Side-chain replacements in an antibody Fv against a DUF4296 protein

The target is a DUF4296 domain-containing protein from Chitinophagaceae: MKRILYIMMMTLGLAFSATAQDGGPGGRMRQRMQEYLQTRLHLSDSEAERFTPVFINYFNELRQVNQQYRGDRLILQQKIVDLRLRYRDQFRPIMGEKRSNDIFVYEHDFVDQVKRIREERLQNRPNYDRPGKRF

The starting Fv has these heavy and light chains: VH: EVQLVQSGAEVKKPGASVKVSCKASGYTFTEYGMHWVRQAPGQGLEWIGYINPKNNGKTYRRKFQGRVTMTADTSTSTVYMELSSLRSEDTAVYYCARPSYEPMDGGFDYWGQGTLVTVSS VL: DVQVTQSPSSLSASVGDRVTITCRSSQSDNLYIPLIRLSWYLHKPGKAPQLLIYEASGRASGVPDRFSGSGSGTDFTLTISSLQPEDFATYYCQQTLFDLSTFGQGTKVEIK

The predicted pose of the binder on its target:
Amino acid sequence: MKRILYIMMMTLGLAFSATAQDGGPGGRMRQRMQEYLQTRLHLSDSEAERFTPVFINYFNELRQVNQQYRGDRLILQQKIVDLRLRYRDQFRPIMGEKRSNDIFVYEHDFVDQVKRIREERLQNRPNYDRPGKRF
Amino acid sequence: EVQLVQSGAEVKKPGASVKVSCKASGYTFTEYGMHWVRQAPGQGLEWIGYINPKNNGKTYRRKFQGRVTMTADTSTSTVYMELSSLRSEDTAVYYCARPSYEPMDGGFDYWGQGTLVTVSS
Amino acid sequence: DVQVTQSPSSLSASVGDRVTITCRSSQSDNLYIPLIRLSWYLHKPGKAPQLLIYEASGRASGVPDRFSGSGSGTDFTLTISSLQPEDFATYYCQQTLFDLSTFGQGTKVEIK
């Protein structure tokens, strides 16, 4: 499981390059989080098609909540919980009760994986210039 | 070679609108977003917003919500930023900037030359 | 909105000096702190900003190795190990979360 997830995070970088897909506003972070969630949730193609517009809206609202409340821990926590509850209701008809809750567990796992990969990169970062392109 | 070439300087009156263009070359236009950043005289850099030219998705800083519109034309590889209801405080140099491809790298690796917009009575 | 504060706002230094600039955001505990990306820019009058450091410590192409970045979470540092005459500029940090970007107010470095 952990080795597969690590390979998927590295492959997600390559997959983004190969597919060149971007399903919504913002940078490629939304796209990578969405692909991770779809994989962990085992969404069918039909489920993924219906999930995409709802997830784009969720990510945009998450972005706005963070923009507005990042300086206030308790209000940020409240707004994130309220947001997640509202979107759980929207995810439930797409993927069912269990998976509509599992999304937020896998979102947390995604953030933890990014943290781990970033810490590994910082430990191994060379002291030289890097090329302008990053693959 | 990646290049971002912006339209020329503009002089506008308060209440008018301005539309700045940013023509991209040297890369696959739809593979990268485009950010807009401005700098008023004597001030620091200020992020305005972002457009995804592949699907026209947009995110604007709250301060500009309702006054800014970003569009992209994939046939000409050009993004536009329109700012309406101009005030004297909108006098600034406006930059387009391309983010890095990899989201965890961060940063804007290419910038347009800047467009001076002057708002005066 | 999040505030990103650089320190100091300005400084004067001699050629050869070591210069340190810090960047801090007004953060509370946030589940998404690991997704924050930090970049450093050099900005000279009449020119577009130039990326110096990406992902906190990665040096952009062509940037001399006297420039280094460090830090994590909400606290980051740019160091110029031996200041050169061409390093007179204003330096900006940039924090990005969910493609929302915020620049610090800038640090003007003046060469004595």

The site is mostly helical, with a glycine-rich loop running from Asp22 to Gly27. The target offers nonpolar surface at Met29, Leu62, Val111 and Val114, amid arginines that include Arg28, Arg63, Arg118 and Arg121. Numbering runs sequentially along each chain rather than by an antibody scheme. All structures and binding outcomes here are computed, and none is measured. Each candidate is made from the current lead, initially the starting Fv, and compared with it.

The first candidate combines heavy p.Lys54Val and light p.Asp29Glu. Heavy Lys54, in CDR-H2, grazes target Ala20, Gln21 and Asp22, while light Asp29, in CDR-L1, rests against target Arg73. The model suggests that the pair leaves affinity far lower than before. No reliable pose emerges, and the modest original contacts do not explain so large a loss.

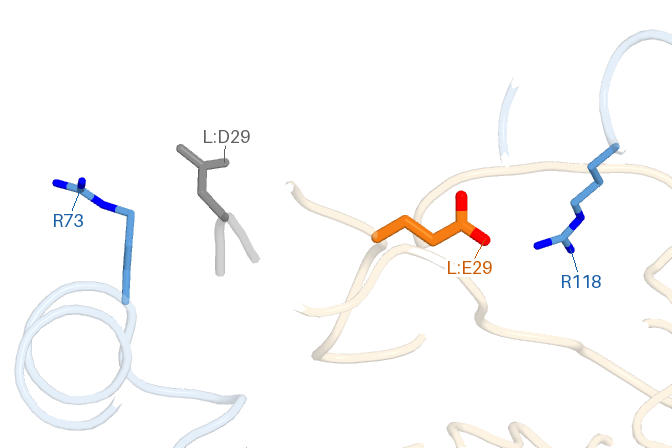
Light p.Asp29Glu is overlaid on the lead's pose, with the old side chain gray, the new one orange, and target Arg73 and Arg118 blue. Here and below, any dashes link polar atoms that lie close in one sampled model; the description keeps to bonds found in a majority of the models.

Light p.Tyr32Trp enlarges a CDR-L1 ring that lies against target Leu62, Glu107 and Val111 and hydrogen bonds to Arg84 and Glu107. For binding, the replacement is predicted to be very harmful. The complex cannot be placed with confidence, but tryptophan lacks the phenolic hydroxyl and may fit this partly polar pocket poorly.

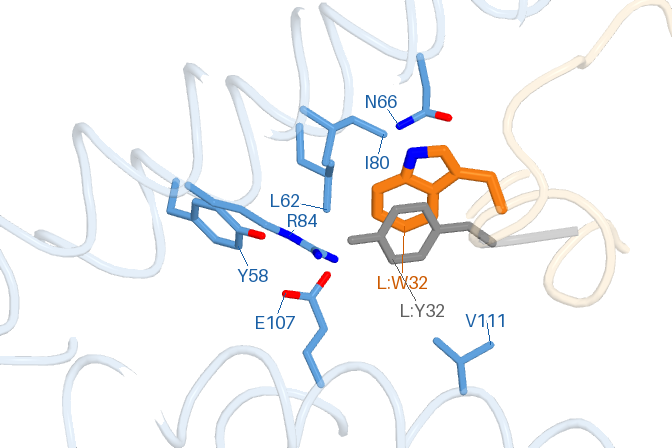
Light p.Tyr32Trp is overlaid on the lead's pose among target Leu62, Arg84, Glu107 and Val111.

Heavy p.Glu31Trp replaces a CDR-H1 residue that engages target Arg28 through a salt bridge and a backbone hydrogen bond. With it, the Fv is expected to hold the target much less firmly. There is no dependable pose to inspect; plausibly, a bulky neutral ring suits this spot less well than an acid.

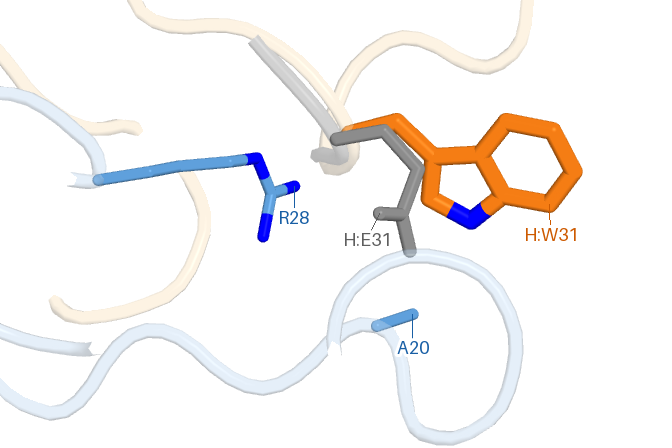
Heavy p.Glu31Trp is overlaid on the lead's pose beside target Ala20 and Arg28.

Heavy p.Tyr101Trp comes with light p.Asp99Ala. The CDR-H3 tyrosine touches target Ser17 and Arg28 and hydrogen bonds to the Ser17 backbone. The CDR-L3 aspartate contacts target Gly26, bonds to the Gly27 backbone and forms a salt bridge with Arg63. The predicted binding outlook is strongly negative, and the pose is uncertain. Alanine cannot reproduce the carboxylate's interactions, though the larger ring may also contribute.

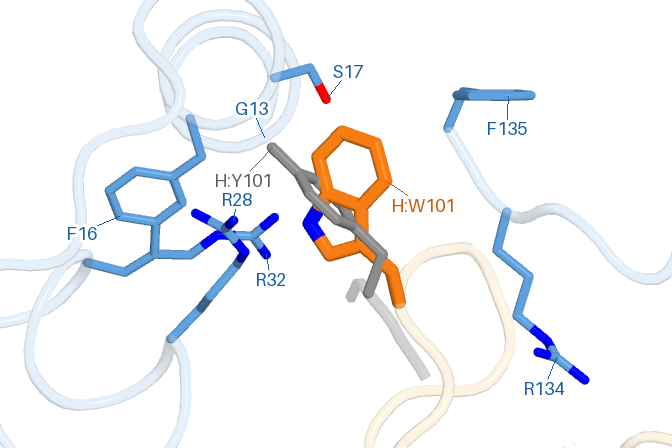
Heavy p.Tyr101Trp is overlaid on the lead's pose near target Phe16, Ser17, Arg28 and Arg32.

Light p.Ser57Asp alters a CDR-L2 serine that hydrogen bonds to target Arg125. Computed affinity decreases sharply against the current lead, and no trustworthy pose results. An acid beside an arginine looks attractive on paper, so the contacts leave this loss unexplained.

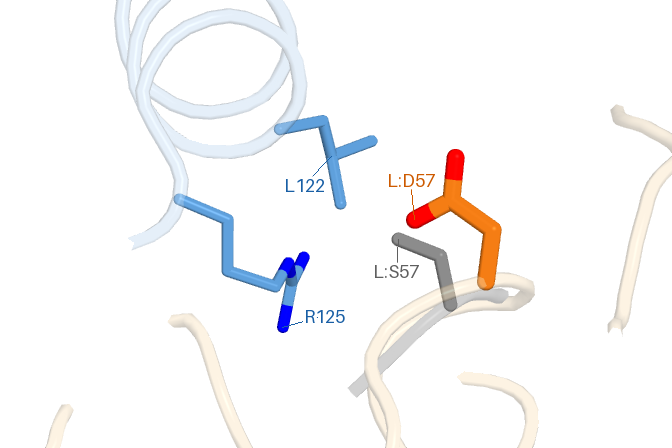
Light p.Ser57Asp is shown with target Leu122 and Arg125.

The next candidate joins heavy p.Glu31Thr to light p.Pro34Ile. The glutamate pairs with target Arg28, while the CDR-L1 proline sits on target Val111 and Lys115, its backbone bonding to Arg118. The model suggests that these replacements leave affinity far lower. Without a settled pose, I can only suspect the missing charge, a loosened CDR-L1, or both.

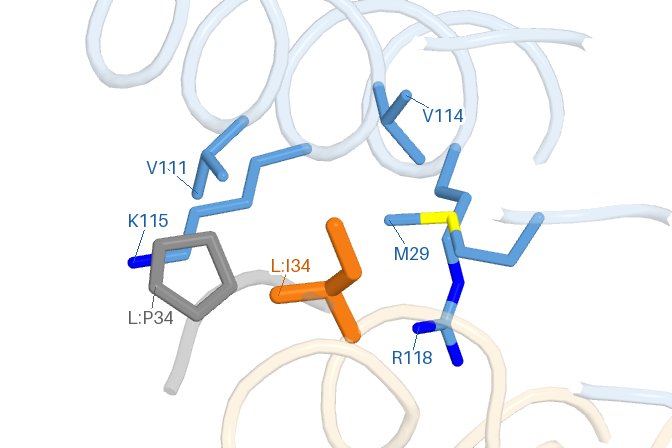
Light p.Pro34Ile is shown with target Val111, Val114, Lys115 and Arg118.

Heavy p.Met104Tyr is paired with light p.Glu55Arg. The CDR-H3 methionine lies against target Met29, Val114 and Arg118, and the CDR-L2 glutamate forms salt bridges with target Arg121 and Arg125. For binding, the combination is predicted to be severely harmful. It yields no credible pose. Reversing a charge beside arginines probably causes repulsion, but the tyrosine's share cannot be separated.

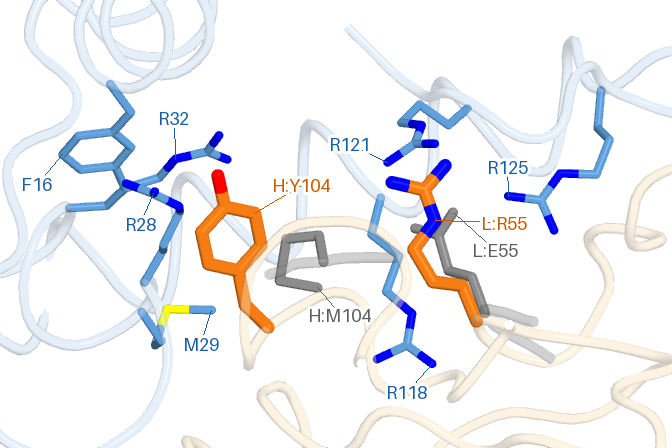
Heavy p.Met104Tyr and light p.Glu55Arg are overlaid on the lead's pose near target Met29, Arg118, Arg121 and Arg125.

Heavy p.Pro103Asp changes a CDR-H3 proline nestled against target Arg28, Met29 and Arg32. With it, the Fv is predicted to hold the target more firmly, and this candidate becomes the current lead. The pose shifts, yet the aspartate finds no steady partner. Heavy Met104 and Asp105 gain contact with target Arg28, while heavy Glu31 loses its bonds to that arginine and heavy Asn52 its hydrogen bond to target Asp22. The gain may reflect a freer loop or added negative charge near a basic surface.

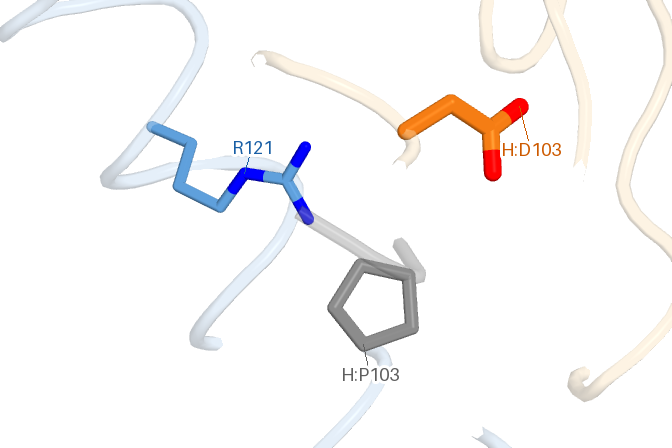
Heavy p.Pro103Asp is shown with target Arg121, the old binder superimposed on the new pose.

On that background come heavy p.Asn55Asp and light p.Tyr32Lys. The CDR-H2 asparagine brushes target Gln21 and Gly24; the tyrosine keeps its earlier partners and also touches target Ile80. The modelled binding outlook is strongly negative. The Fv docks differently, with heavy Asp55 bonding to the backbone of target Ala18 and light Lys32 against target Arg40. Losing the tyrosine anchor is my likeliest explanation, although the pair does not isolate it.

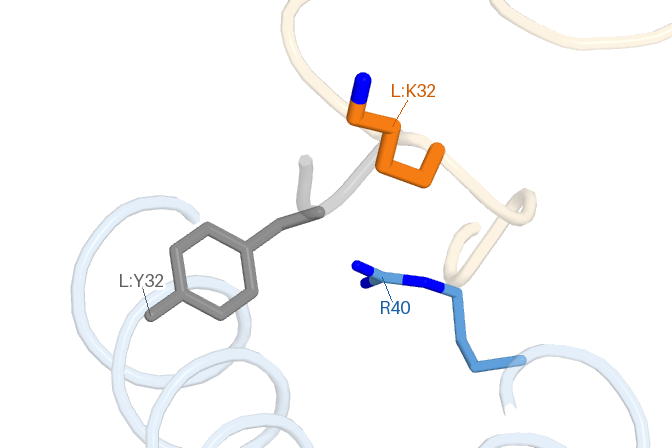
Light p.Tyr32Lys is shown with target Arg40, the old binder superimposed on the new pose.

Light p.Tyr32Leu changes only that tyrosine, seated among target Leu62, Ile80 and Val111 and bonded to Arg84 and Glu107. Predicted affinity falls steeply relative to the current lead, with no reliable pose. Taken with tryptophan and lysine, leucine suggests that the pocket needs tyrosine's particular combination of shape and hydroxyl.

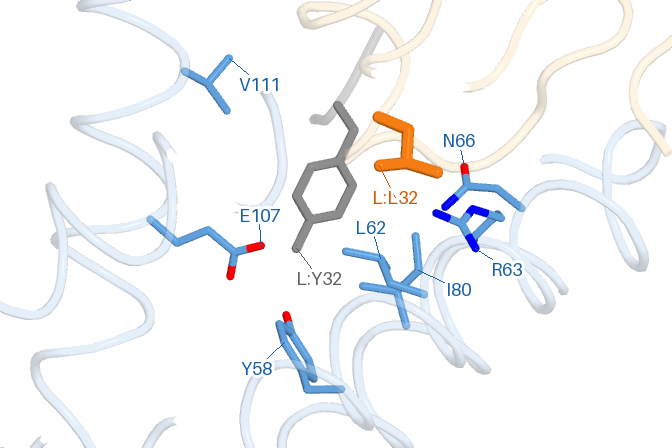
Light p.Tyr32Leu is overlaid on the lead's pose among target Leu62, Ile80, Glu107 and Val111.

Heavy p.Lys58Thr accompanies heavy p.Met104Asp. In the current lead, the CDR-H2 lysine only skims target Asp22, and the methionine rests on target Arg28. The model suggests that the pair leaves affinity higher than before, so both are carried forward. In a shifted pose, heavy Asp104 touches target Met29 and forms a salt bridge with Arg118, while heavy Thr58 grazes target Gly24. Heavy Glu31 regains its bonds to target Arg28, and heavy Tyr50 releases target Gly26. The new salt bridge is a plausible cause, but removing the lysine also makes the Fv less positive, and neither replacement is tested alone.

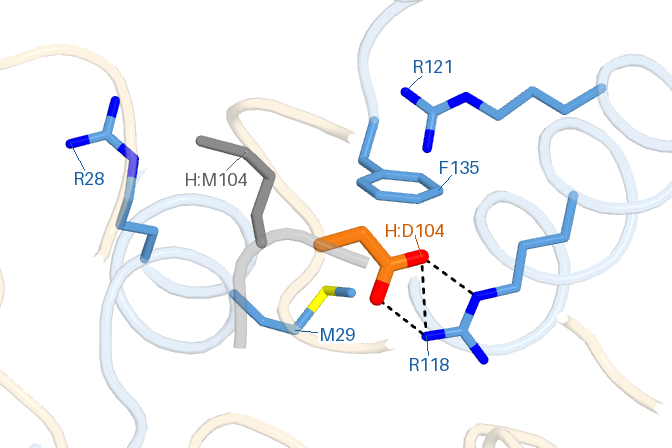
Heavy p.Met104Asp is shown with target Arg28, Met29, Arg118 and Arg121.

Heavy p.Gly33Asp is combined with light p.Leu100Ile. The CDR-H1 glycine scarcely reaches target Arg28, and the CDR-L3 leucine leans on target Arg63. For binding, the pair is predicted to be essentially inconsequential, and the current lead stays. The pose shifts, with the isoleucine still against target Arg63. Heavy Asp33 gains a salt bridge to target Arg28 as heavy Glu31 loses its own, so one acid may simply substitute for another.

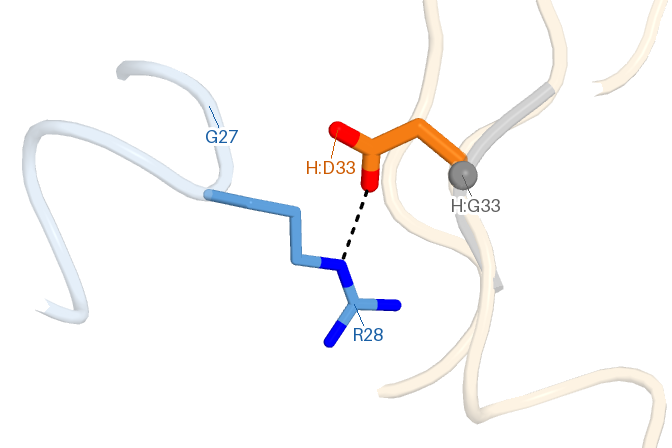
Heavy p.Gly33Asp is shown with target Gly27 and Arg28.

Light p.Leu100Thr puts a smaller, polar residue in place of that leucine on target Arg63. With it, the Fv is expected to hold the target far less firmly. The pose moves, the threonine merely brushes target Gly23, and light Phe98 loses contact with target Arg30 and Met33. Since isoleucine appears tolerated, nonpolar bulk here probably helps seat CDR-L3.

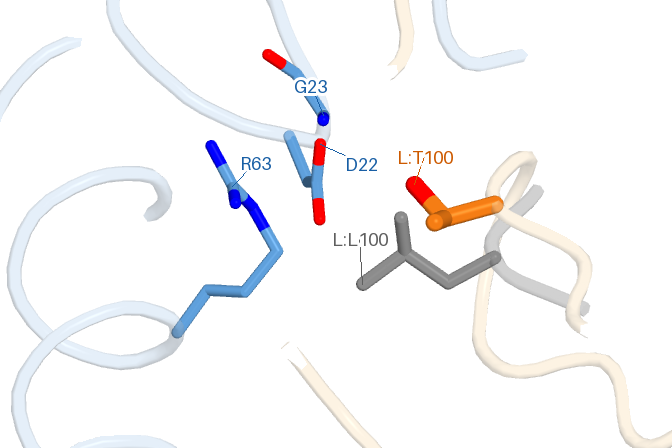
Light p.Leu100Thr is shown with target Asp22, Gly23 and Arg63.

Heavy p.Asp105Ile removes a CDR-H3 acid that makes only glancing contact with target Met29. The computed binding outlook is strongly negative. Isoleucine does settle against target Met29 and Arg118, so direct contacts do not explain the loss; the aspartate may matter through overall charge or loop shape.

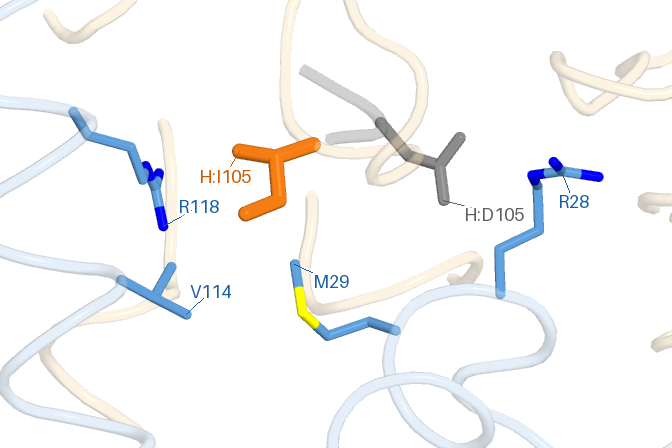
Heavy p.Asp105Ile is shown with target Arg28, Met29, Val114 and Arg118.

The best design carries heavy p.Lys58Thr, p.Pro103Asp and p.Met104Asp, with the light chain unchanged. It has a confidently modelled interface and is predicted to bind far better than the start: VH: EVQLVQSGAEVKKPGASVKVSCKASGYTFTEYGMHWVRQAPGQGLEWIGYINPKNNGTTYRRKFQGRVTMTADTSTSTVYMELSSLRSEDTAVYYCARPSYEDDDGGFDYWGQGTLVTVSS VL: DVQVTQSPSSLSASVGDRVTITCRSSQSDNLYIPLIRLSWYLHKPGKAPQLLIYEASGRASGVPDRFSGSGSGTDFTLTISSLQPEDFATYYCQQTLFDLSTFGQGTKVEIK

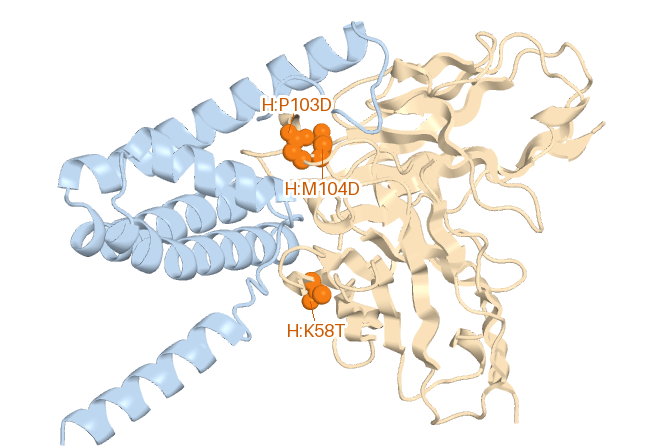
The whole final complex shows the target in pale blue, the binder in pale orange, and side chains that differ from the start as orange spheres.

Against this target, the predictions favor an acidic CDR-H3. In the final pose, heavy Asp103 pairs with target Arg121 and heavy Asp104 with target Arg118, and aspartate is preferred to isoleucine at heavy position 105. Heavy Glu31 meets target Arg28, and light Asp99 meets target Arg63 and the glycine-rich loop. The light chain supplies most of the nonpolar fit: the predictions favor tyrosine at position 32 and a leucine-sized aliphatic residue at 100, while Pro34, Leu35 and Phe98 cover the target's helices.

They disfavor swapping light Tyr32 for a larger ring or an aliphatic chain, making light position 100 small and polar, putting tryptophan at heavy position 31 and, less certainly, reversing the charge of light Glu55. Negative charge also needs the right location: aspartate at light position 57 is predicted to hurt badly, and another acid beside target Arg28 brings no evident gain.